Side-chain changes in a minibinder against an N-acetyltransferase

The target was an N-acetyltransferase, or possibly one domain of it. Its binding site was assembled from helices, strands and loops, and it presented many aromatic side chains interspersed with polar and charged ones.

Target sequence: MGLKIRKVTKDDMDAFIKVYKSAYEGFEEYAYRKEKNIKQYFKWLMKRDEEGFFVAEIDGKIAGFVAADSTWYSFFDAEVGEIHEIVVLKEYKGRGIGKKLMEVAENYLKSKGYSIIELWVGEKNHVAKKFYEKLGYVAEEQYGIWIRMVKKL

The starting design was a helical minibinder of 67 residues: GSEYKPAFEYIGSKVQFNALLTAFSKLLRRGKEEEAPALILEVGKVLAENADSSFKELLDLAEEVIR

Here is the predicted structure of the unmutated complex.
């Protein structure tokens, strides 16, 4: 498996849109739907923490993205690292790409001094929730349709 | 944290959710912790009233509430 993970650049926007749409098939209620909004989201992720934004390539093809944020303020704890997004192309799911992307994002946040990582998942996205649980995240709170999950490093 | 739960009752989409969280982050960075629960509730209401707006427009609306 020719997996390479690198930092995202502005040139990855079109690939991000494709991967994002693919990853949220069947879970569109938890995702931006219009391309205009996905483009603005990509730009926002870059602006938040471009050094924590990573892309996975398989044999030169873009397969997934993860966006960490080392400057985020949580509702619950000012000293948490945030993972805003993780998406993997549907045809590449189940190959460990999501796990590797999460590992890179978590190591990045650890390098920034964080010992706790937070993410949010839609209440009906049981597949994603199970994925995070296998990585050591624990569901702690639910606000509206969103479940807060936390991992202690 | 529980003081923010009422605002989430207004949030039904990812666009609204991220706009709400961004507004909260800005309030804390600006030292407005004491005002944040009331302002975030108002942000939630404004976001809900504008459900078809773009992410940029929602961020601008939230900014108007919290500035």
């Amino acid at each position: 498996m020719g997996l390479k993970i690198r930092k995202v650049t502005k040139d990855d926007m079109d690939a991000f849109i494709k991967v994002y749409k693919s990853a949220y098939e069947g879970f569109e209620e938890y995702a931006y739907r219009k391309e205009k909004n996905i483009k603005q989201y990509f730009k926002w992720l870059m602006k938040r923490d471009e050094e924590g934004f990573f892309v996975a390539e398989i044999d030169g093809k873009i397969a997934g993205f993860v966006a960490a944020d080392s400057t985020w303020y949580s509702f619950f704890d000012a000293e948490v690292g945030e993972i805003h997004e993780i998406v993997v192309l549907k045809e590449y799911k189940g190959r460990g790409i999501g796990k590797k992307l999460m590992e890179v994002a978590e190591n990045y946040l650890k390098s920034k001094g964080y010992s706790i990582i937070e993410l949010w998942v839609g209440e009906k996205n049981h597949v994603a929730k199970k994925f995070y649980e296998k990585l050591g995240y624990v569901a702690e709170e639910q606000y509206g349709i969103w479940i807060r999950m936390v991992k202690k490093l | 944290g529980s003081e923010y739960k009422p605002a989430f009752e207004y949030i039904g989409s990812k666009v609204q959710f991220n706009a709400l969280l961004t507004a909260f982050s800005k309030l804390l960075r600006r030292g407005k912790e004491e005002e944040a629960p009331a302002l975030i509730l108002e942000v939630g209401k404004v976001l809900a009233e504008n459900a078809d707006s773009s992410f940029k427009e929602l961020l601008d609306l939230a900014e108007e509430v919290i500035r």

The binder's second helix ran across the site, from target Y32 and W146, past W120, to the loop carrying W72, Y73 and F75. Its first helix met target F75 and Y143, and its fourth lay against the target helix bearing N37, Q40, Y41 and W44.

Every structure, and every verdict on whether binding rose, fell or held, came from computation rather than measurement. Each mutant was made from and compared with the reference, meaning the best design up to that point.

The first mutant, F17->V, altered a helix 2 phenylalanine that rested against target W120 and W146. It was predicted to bind worse, and the starting design remained the reference. The mutant could not be placed reliably on the target, so its contacts were unknown. A short, branched valine probably could not fill the space that a ring had occupied beside the tryptophans.

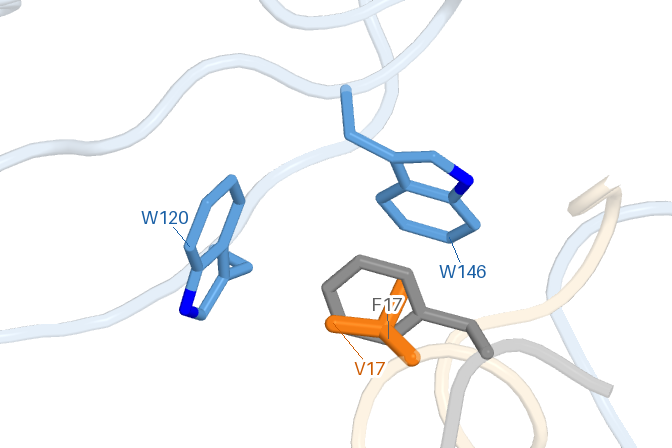
F17->V is shown with the old side chain in gray, the new one in orange, and target W120 and W146 in blue. Throughout, dashed lines are the polar contacts of just the one model drawn; the text counts only contacts that most of the models share.

N18->F replaced the neighboring asparagine, which formed a hydrogen bond with target Y32. Predicted binding was worse. The phenylalanine reached target W44 and H84, and binder K14 gained a salt bridge to target E85, but the bond to Y32 was gone. The added contacts apparently did not make up for a small, well-placed polar group.

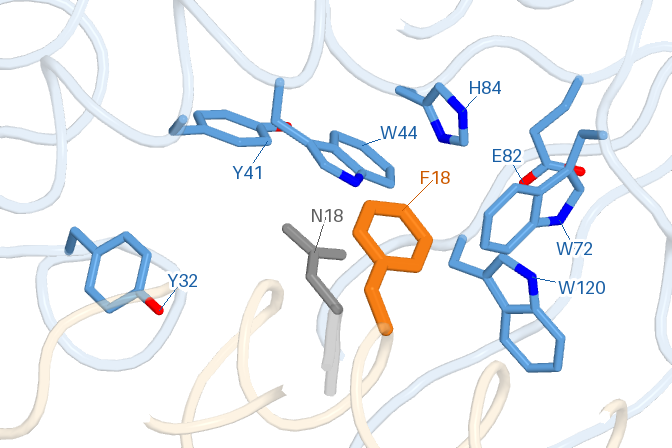
N18->F appears among target residues including Y32, W44 and H84.

R29->K/K56->T combined changes in helices 2 and 4. Binder R29 lay against target Y73 and hydrogen-bonded to the backbone of T71, but it also sat near the positive charge of target R48. Binder K56 bonded to target Q40 through its backbone. This mutant was predicted to bind far better and became the reference. K29 kept the Y73 contact, gave up the T71 bond and, although still positive, was no longer close to R48. T56 retained the backbone bond and added a side-chain bond to Q40. Reduced repulsion and the new bond were both plausible causes, and neither change could be credited alone.

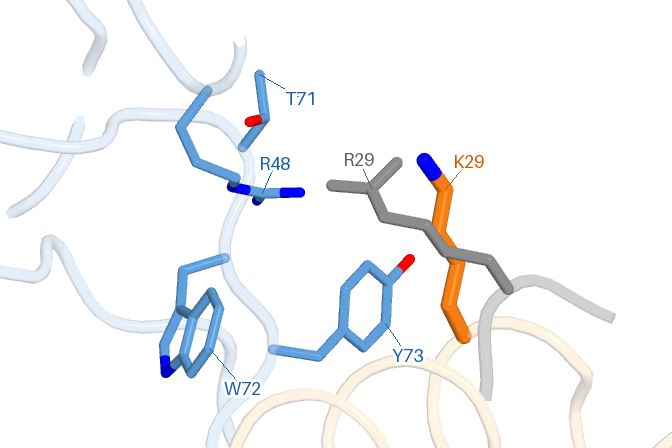
The R29->K change is drawn with target R48, T71, W72 and Y73.

L21->Q changed a leucine in the middle of helix 2 that nestled against target W72 and W120. The mutant was predicted to bind worse and was set aside. Glutamine still touched both tryptophans, as well as target F75, so the likely problem was chemical. An amide gives up favorable interactions with water when it is buried, and aromatic faces offer little in return.

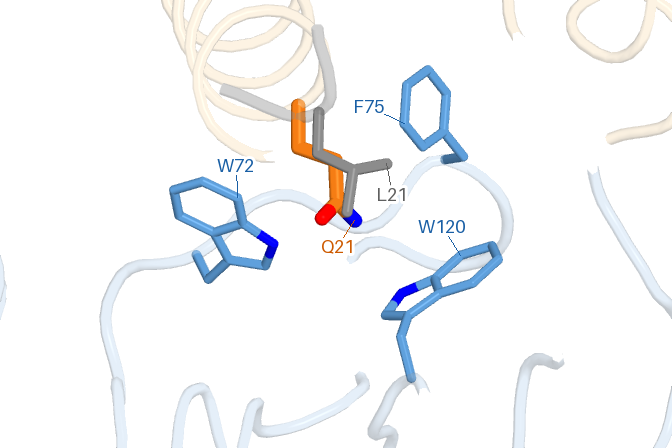
L21->Q is seen beside target W72, F75 and W120.

In L28->W/F55->I, the original helix 2 leucine touched target Y73, S74 and F75. The helix 4 phenylalanine sat among target Y32, Q40, Y41 and W44, with its backbone bonded to N37 and Q40. Binding was predicted to be far worse, and neither change was kept. W28 contacted target Y73 and A78, while I55 reached only Q40 and W44 and lacked the backbone bonds. Binder T56 also lost its bonds to Q40, and binder S25 left Y73. Removing the ring may have loosened helix 4, although the bulky tryptophan could also have contributed.

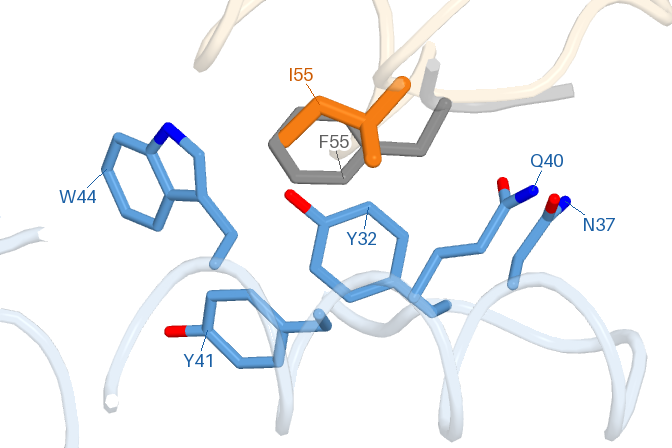
The F55->I change is shown with target Y32, N37, Q40, Y41 and W44.

F24->H exchanged a helix 2 ring that leaned on target F75. The result was predicted to bind better, and H24 was carried forward in the new reference. Histidine preserved the F75 contact and, in this model, also touched target S74. A smaller, more polar ring may have suited this loop, where backbone groups and a serine adjoined the aromatic side chains.

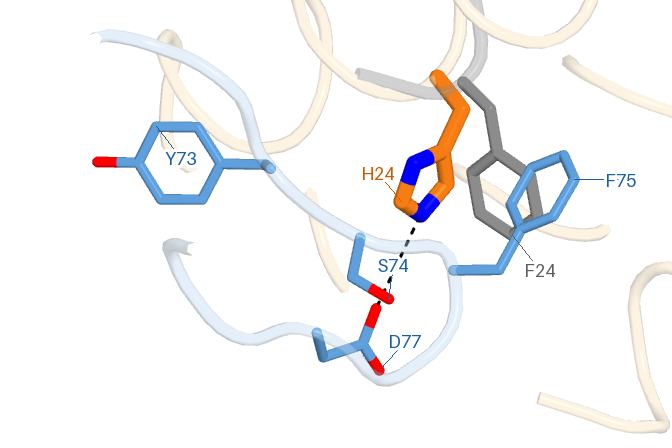
F24->H is pictured next to target Y73, S74, F75 and D77.

V15->E replaced a valine near the start of helix 2 that contacted target Y32. Predicted binding improved, and this mutant became the reference. Glutamate stayed against Y32 and extended to hydrogen-bond with target N37, while binder T56 settled against target Q40. The longer side chain probably served both purposes, covering the ring with its methylene groups and accepting a hydrogen bond at its tip.

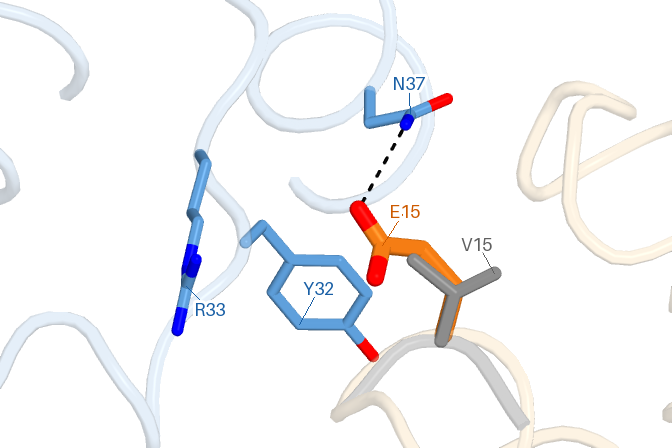
V15->E is displayed with target Y32, R33 and N37.

K14->R altered a helix 2 lysine lying against target Y30, A31, Y32 and W146. It was predicted to bind about as well as the reference, which was retained. Arginine kept those contacts and added hydrogen bonds to target Y24 and Y41, bonds to the backbone of target Y30 and H84, and a salt bridge to target E85. The cost of stripping water from these polar groups may have cancelled the benefit of pairing them.

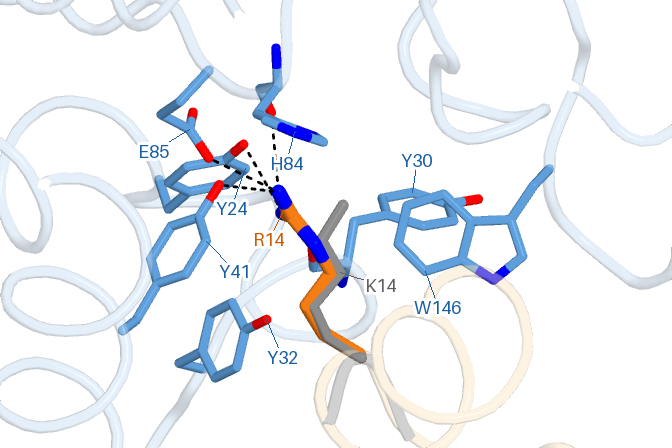
K14->R is surrounded by target Y24, Y30, Y32, Y41, H84, E85 and W146.

K29->G removed a side chain that rested on target Y73 near the end of helix 2. Predicted binding was essentially unchanged, and the reference kept its lysine. Glycine only grazed Y73, and binder S25 lost its packing against that ring. The lysine thus seemed to contribute little, suggesting that any earlier benefit at this position had come from losing the arginine.

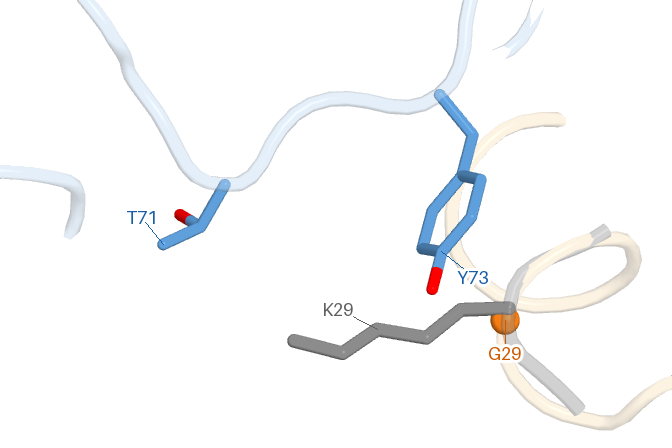
K29->G is shown near target T71 and Y73.

P37->V changed a proline in binder helix 3 that had no consistent contact with the target. The mutant was predicted to bind far worse and was dropped. No dependable bound arrangement emerged, so contacts could not explain the result. Proline restricts the backbone, and it may have helped set the binder's fold and thereby the positions of the contacting helices.

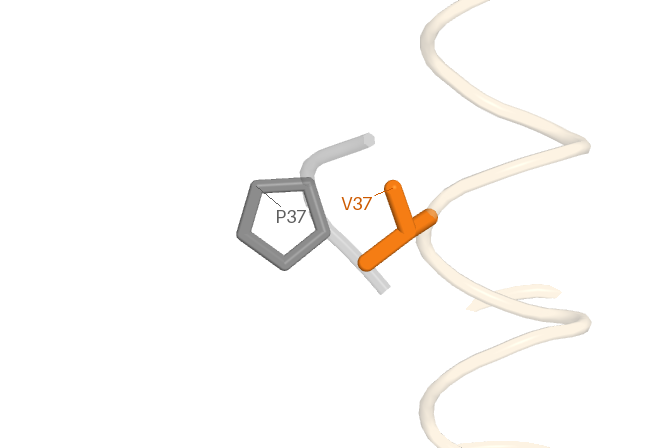
The P37->V mutant is overlaid on the reference's pose, with no target residue near enough to draw.

L28->A shortened the helix 2 leucine, which in this reference touched target Y73. The prediction was for similar binding, so the reference stood. Alanine still reached Y73, although binder T22 lost contact with target W44. The full bulk of leucine appeared unnecessary here, which left open whether the much larger tryptophan had been tolerated.

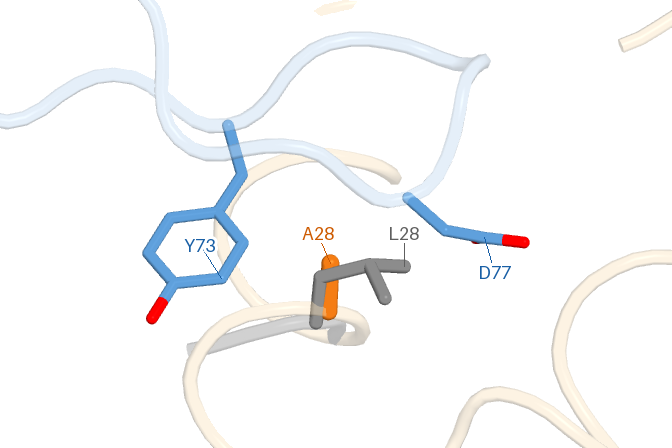
L28->A appears alongside target Y73 and D77.

H24->Y returned to the binder histidine that lay against target F75. This mutant was predicted to bind worse, and histidine stayed. Tyrosine touched F75 and hydrogen-bonded to its backbone, but binder N18, T22 and L59 all lost contact with target W44. The larger ring may have shifted the binder away from that tryptophan. A preference for a compact ring would also fit histidine's advantage over phenylalanine.

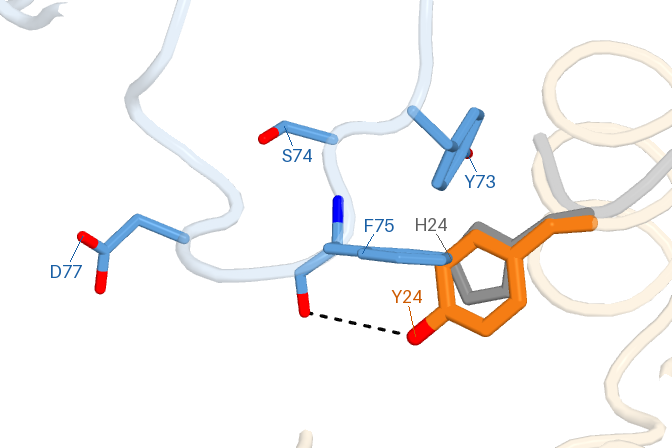
H24->Y is drawn against target Y73, S74, F75 and D77.

E33->H replaced a helix 3 glutamate that made no lasting contact with the target. It left predicted binding about level and was not adopted. Histidine merely brushed target D77, so the position was probably too peripheral for this exchange to matter.

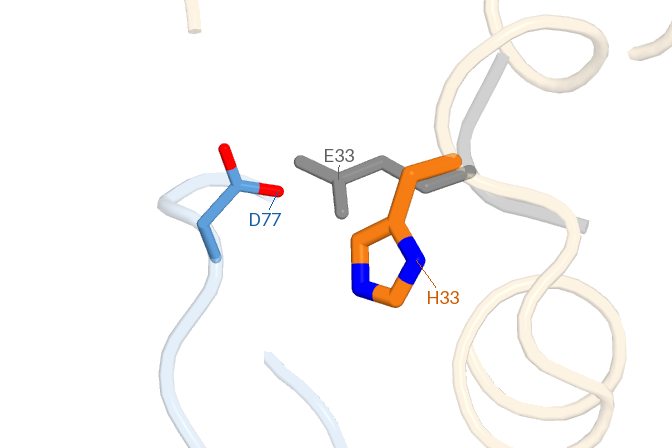
E33->H is pictured with target D77.

L21->F put a ring in place of the binder leucine seated among target W72, F75 and W120. Binding was predicted to worsen, and leucine was retained. Phenylalanine kept those partners and added target S74, and binder G1 gained a backbone bond to F75. However, binder K14, T22 and S25 lost their packing on target Y30, W44 and Y73, respectively, while binder K29 bonded to the target T71 backbone and approached the like charge of R48. The ring was probably too large to fit without displacing the helix.

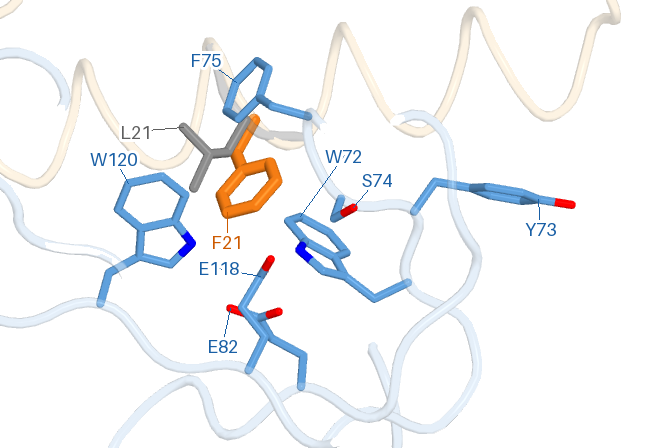
L21->F is shown amid target residues including W72, S74, F75 and W120.

Y4->F/N18->D altered a helix 1 tyrosine touching target F75 and the helix 2 asparagine that bonded to target Y32 and contacted W44. The pair was predicted to bind much like the reference and was not carried forward. F4 still met F75, and D18 both bonded to and lay against Y32, though binder residues 18, 22 and 59 no longer touched W44. Unlike phenylalanine at position 18, aspartate preserved the original size and hydrogen bond, which may explain why this pair was tolerated.

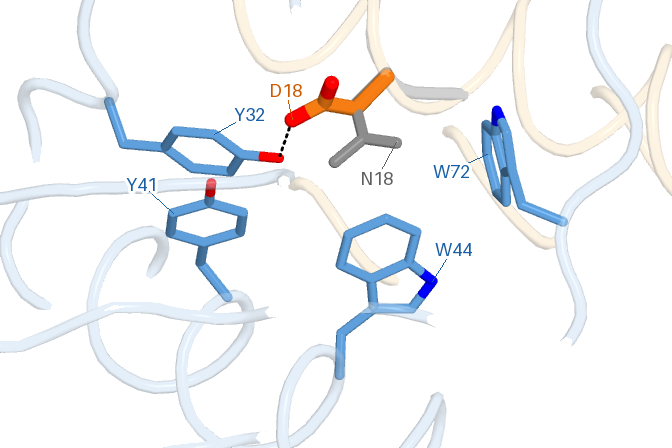
The N18->D change is seen with target Y32, Y41, W44 and W72.

E3->Q/K14->R changed a helix 1 glutamate near the like charge of target D77, together with the lysine against target Y30, A31, Y32 and W146. Predicted binding hardly moved, and the reference was unchanged. Q3 had only a glancing contact with D77, and R14 rebuilt the polar network seen earlier. Binder Y4 and H24 gained hydrogen bonds to D77 and binder G1 to the target F75 backbone, while binder S2 lost its bond to target Y143 and S25 its packing on Y73. Since K14->R alone had been neutral, the repulsion at position 3 was probably minor.

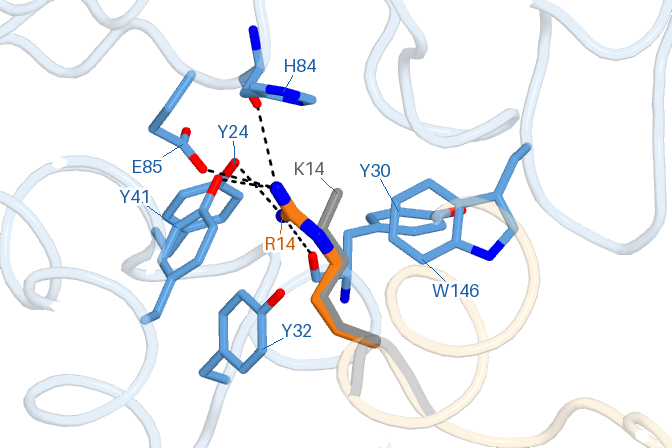
The K14->R change of this pair is displayed with target residues including Y24, Y32, Y41 and E85.

S54->D replaced a serine in the loop before binder helix 4 that hydrogen-bonded to target Q40. The mutant was predicted to bind about equally well and was not kept. Aspartate maintained a bond to Q40 and formed a salt bridge with target K36, while binder L59 lost contact with target W44. Salt bridges exposed to water often yield little net energy, which may have been the case here.

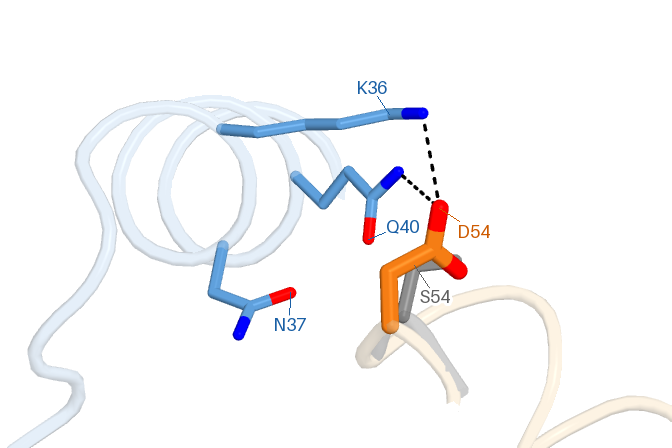
S54->D appears beside target K36, N37 and Q40.

The best design overall carried V15->E/F24->H/R29->K/K56->T. It was predicted to bind far better than the start, and its interface was modelled with confidence. Its sequence was: GSEYKPAFEYIGSKEQFNALLTAHSKLLKRGKEEEAPALILEVGKVLAENADSSFTELLDLAEEVIR

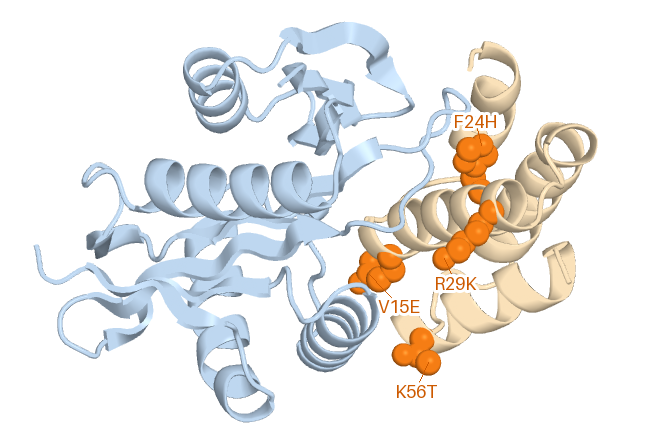
The whole final complex is shown with the target in pale blue, the binder in pale orange, and the side chains that differ from the start as orange spheres.

Taken together, the predictions favored a binder whose second helix matched the target's aromatic surface in both size and polarity. That meant phenylalanine at 17 against target W120 and W146, leucine at 21 among W72, F75 and W120, and a compact histidine at 24 beside F75. They also favored a small hydrogen-bonding residue at binder position 18 for target Y32, and glutamate at 15 to reach target N37. On helix 4, the preferred arrangement had F55 among target Y32, Y41 and W44, and T56 bonded to Q40, although both positions were tested only in paired changes.

The predictions argued against valine at binder position 17, a large ring at 18, glutamine or phenylalanine at 21, tyrosine at 24 and possibly arginine at 29 near target R48. They also favored leaving binder P37 in place, despite its lack of a steady target contact. Positions 3, 4, 14, 33 and 54 accepted the alternatives tried, and 28 and 29 accepted smaller residues. Extra hydrogen bonds and salt bridges did not by themselves ensure better predicted binding.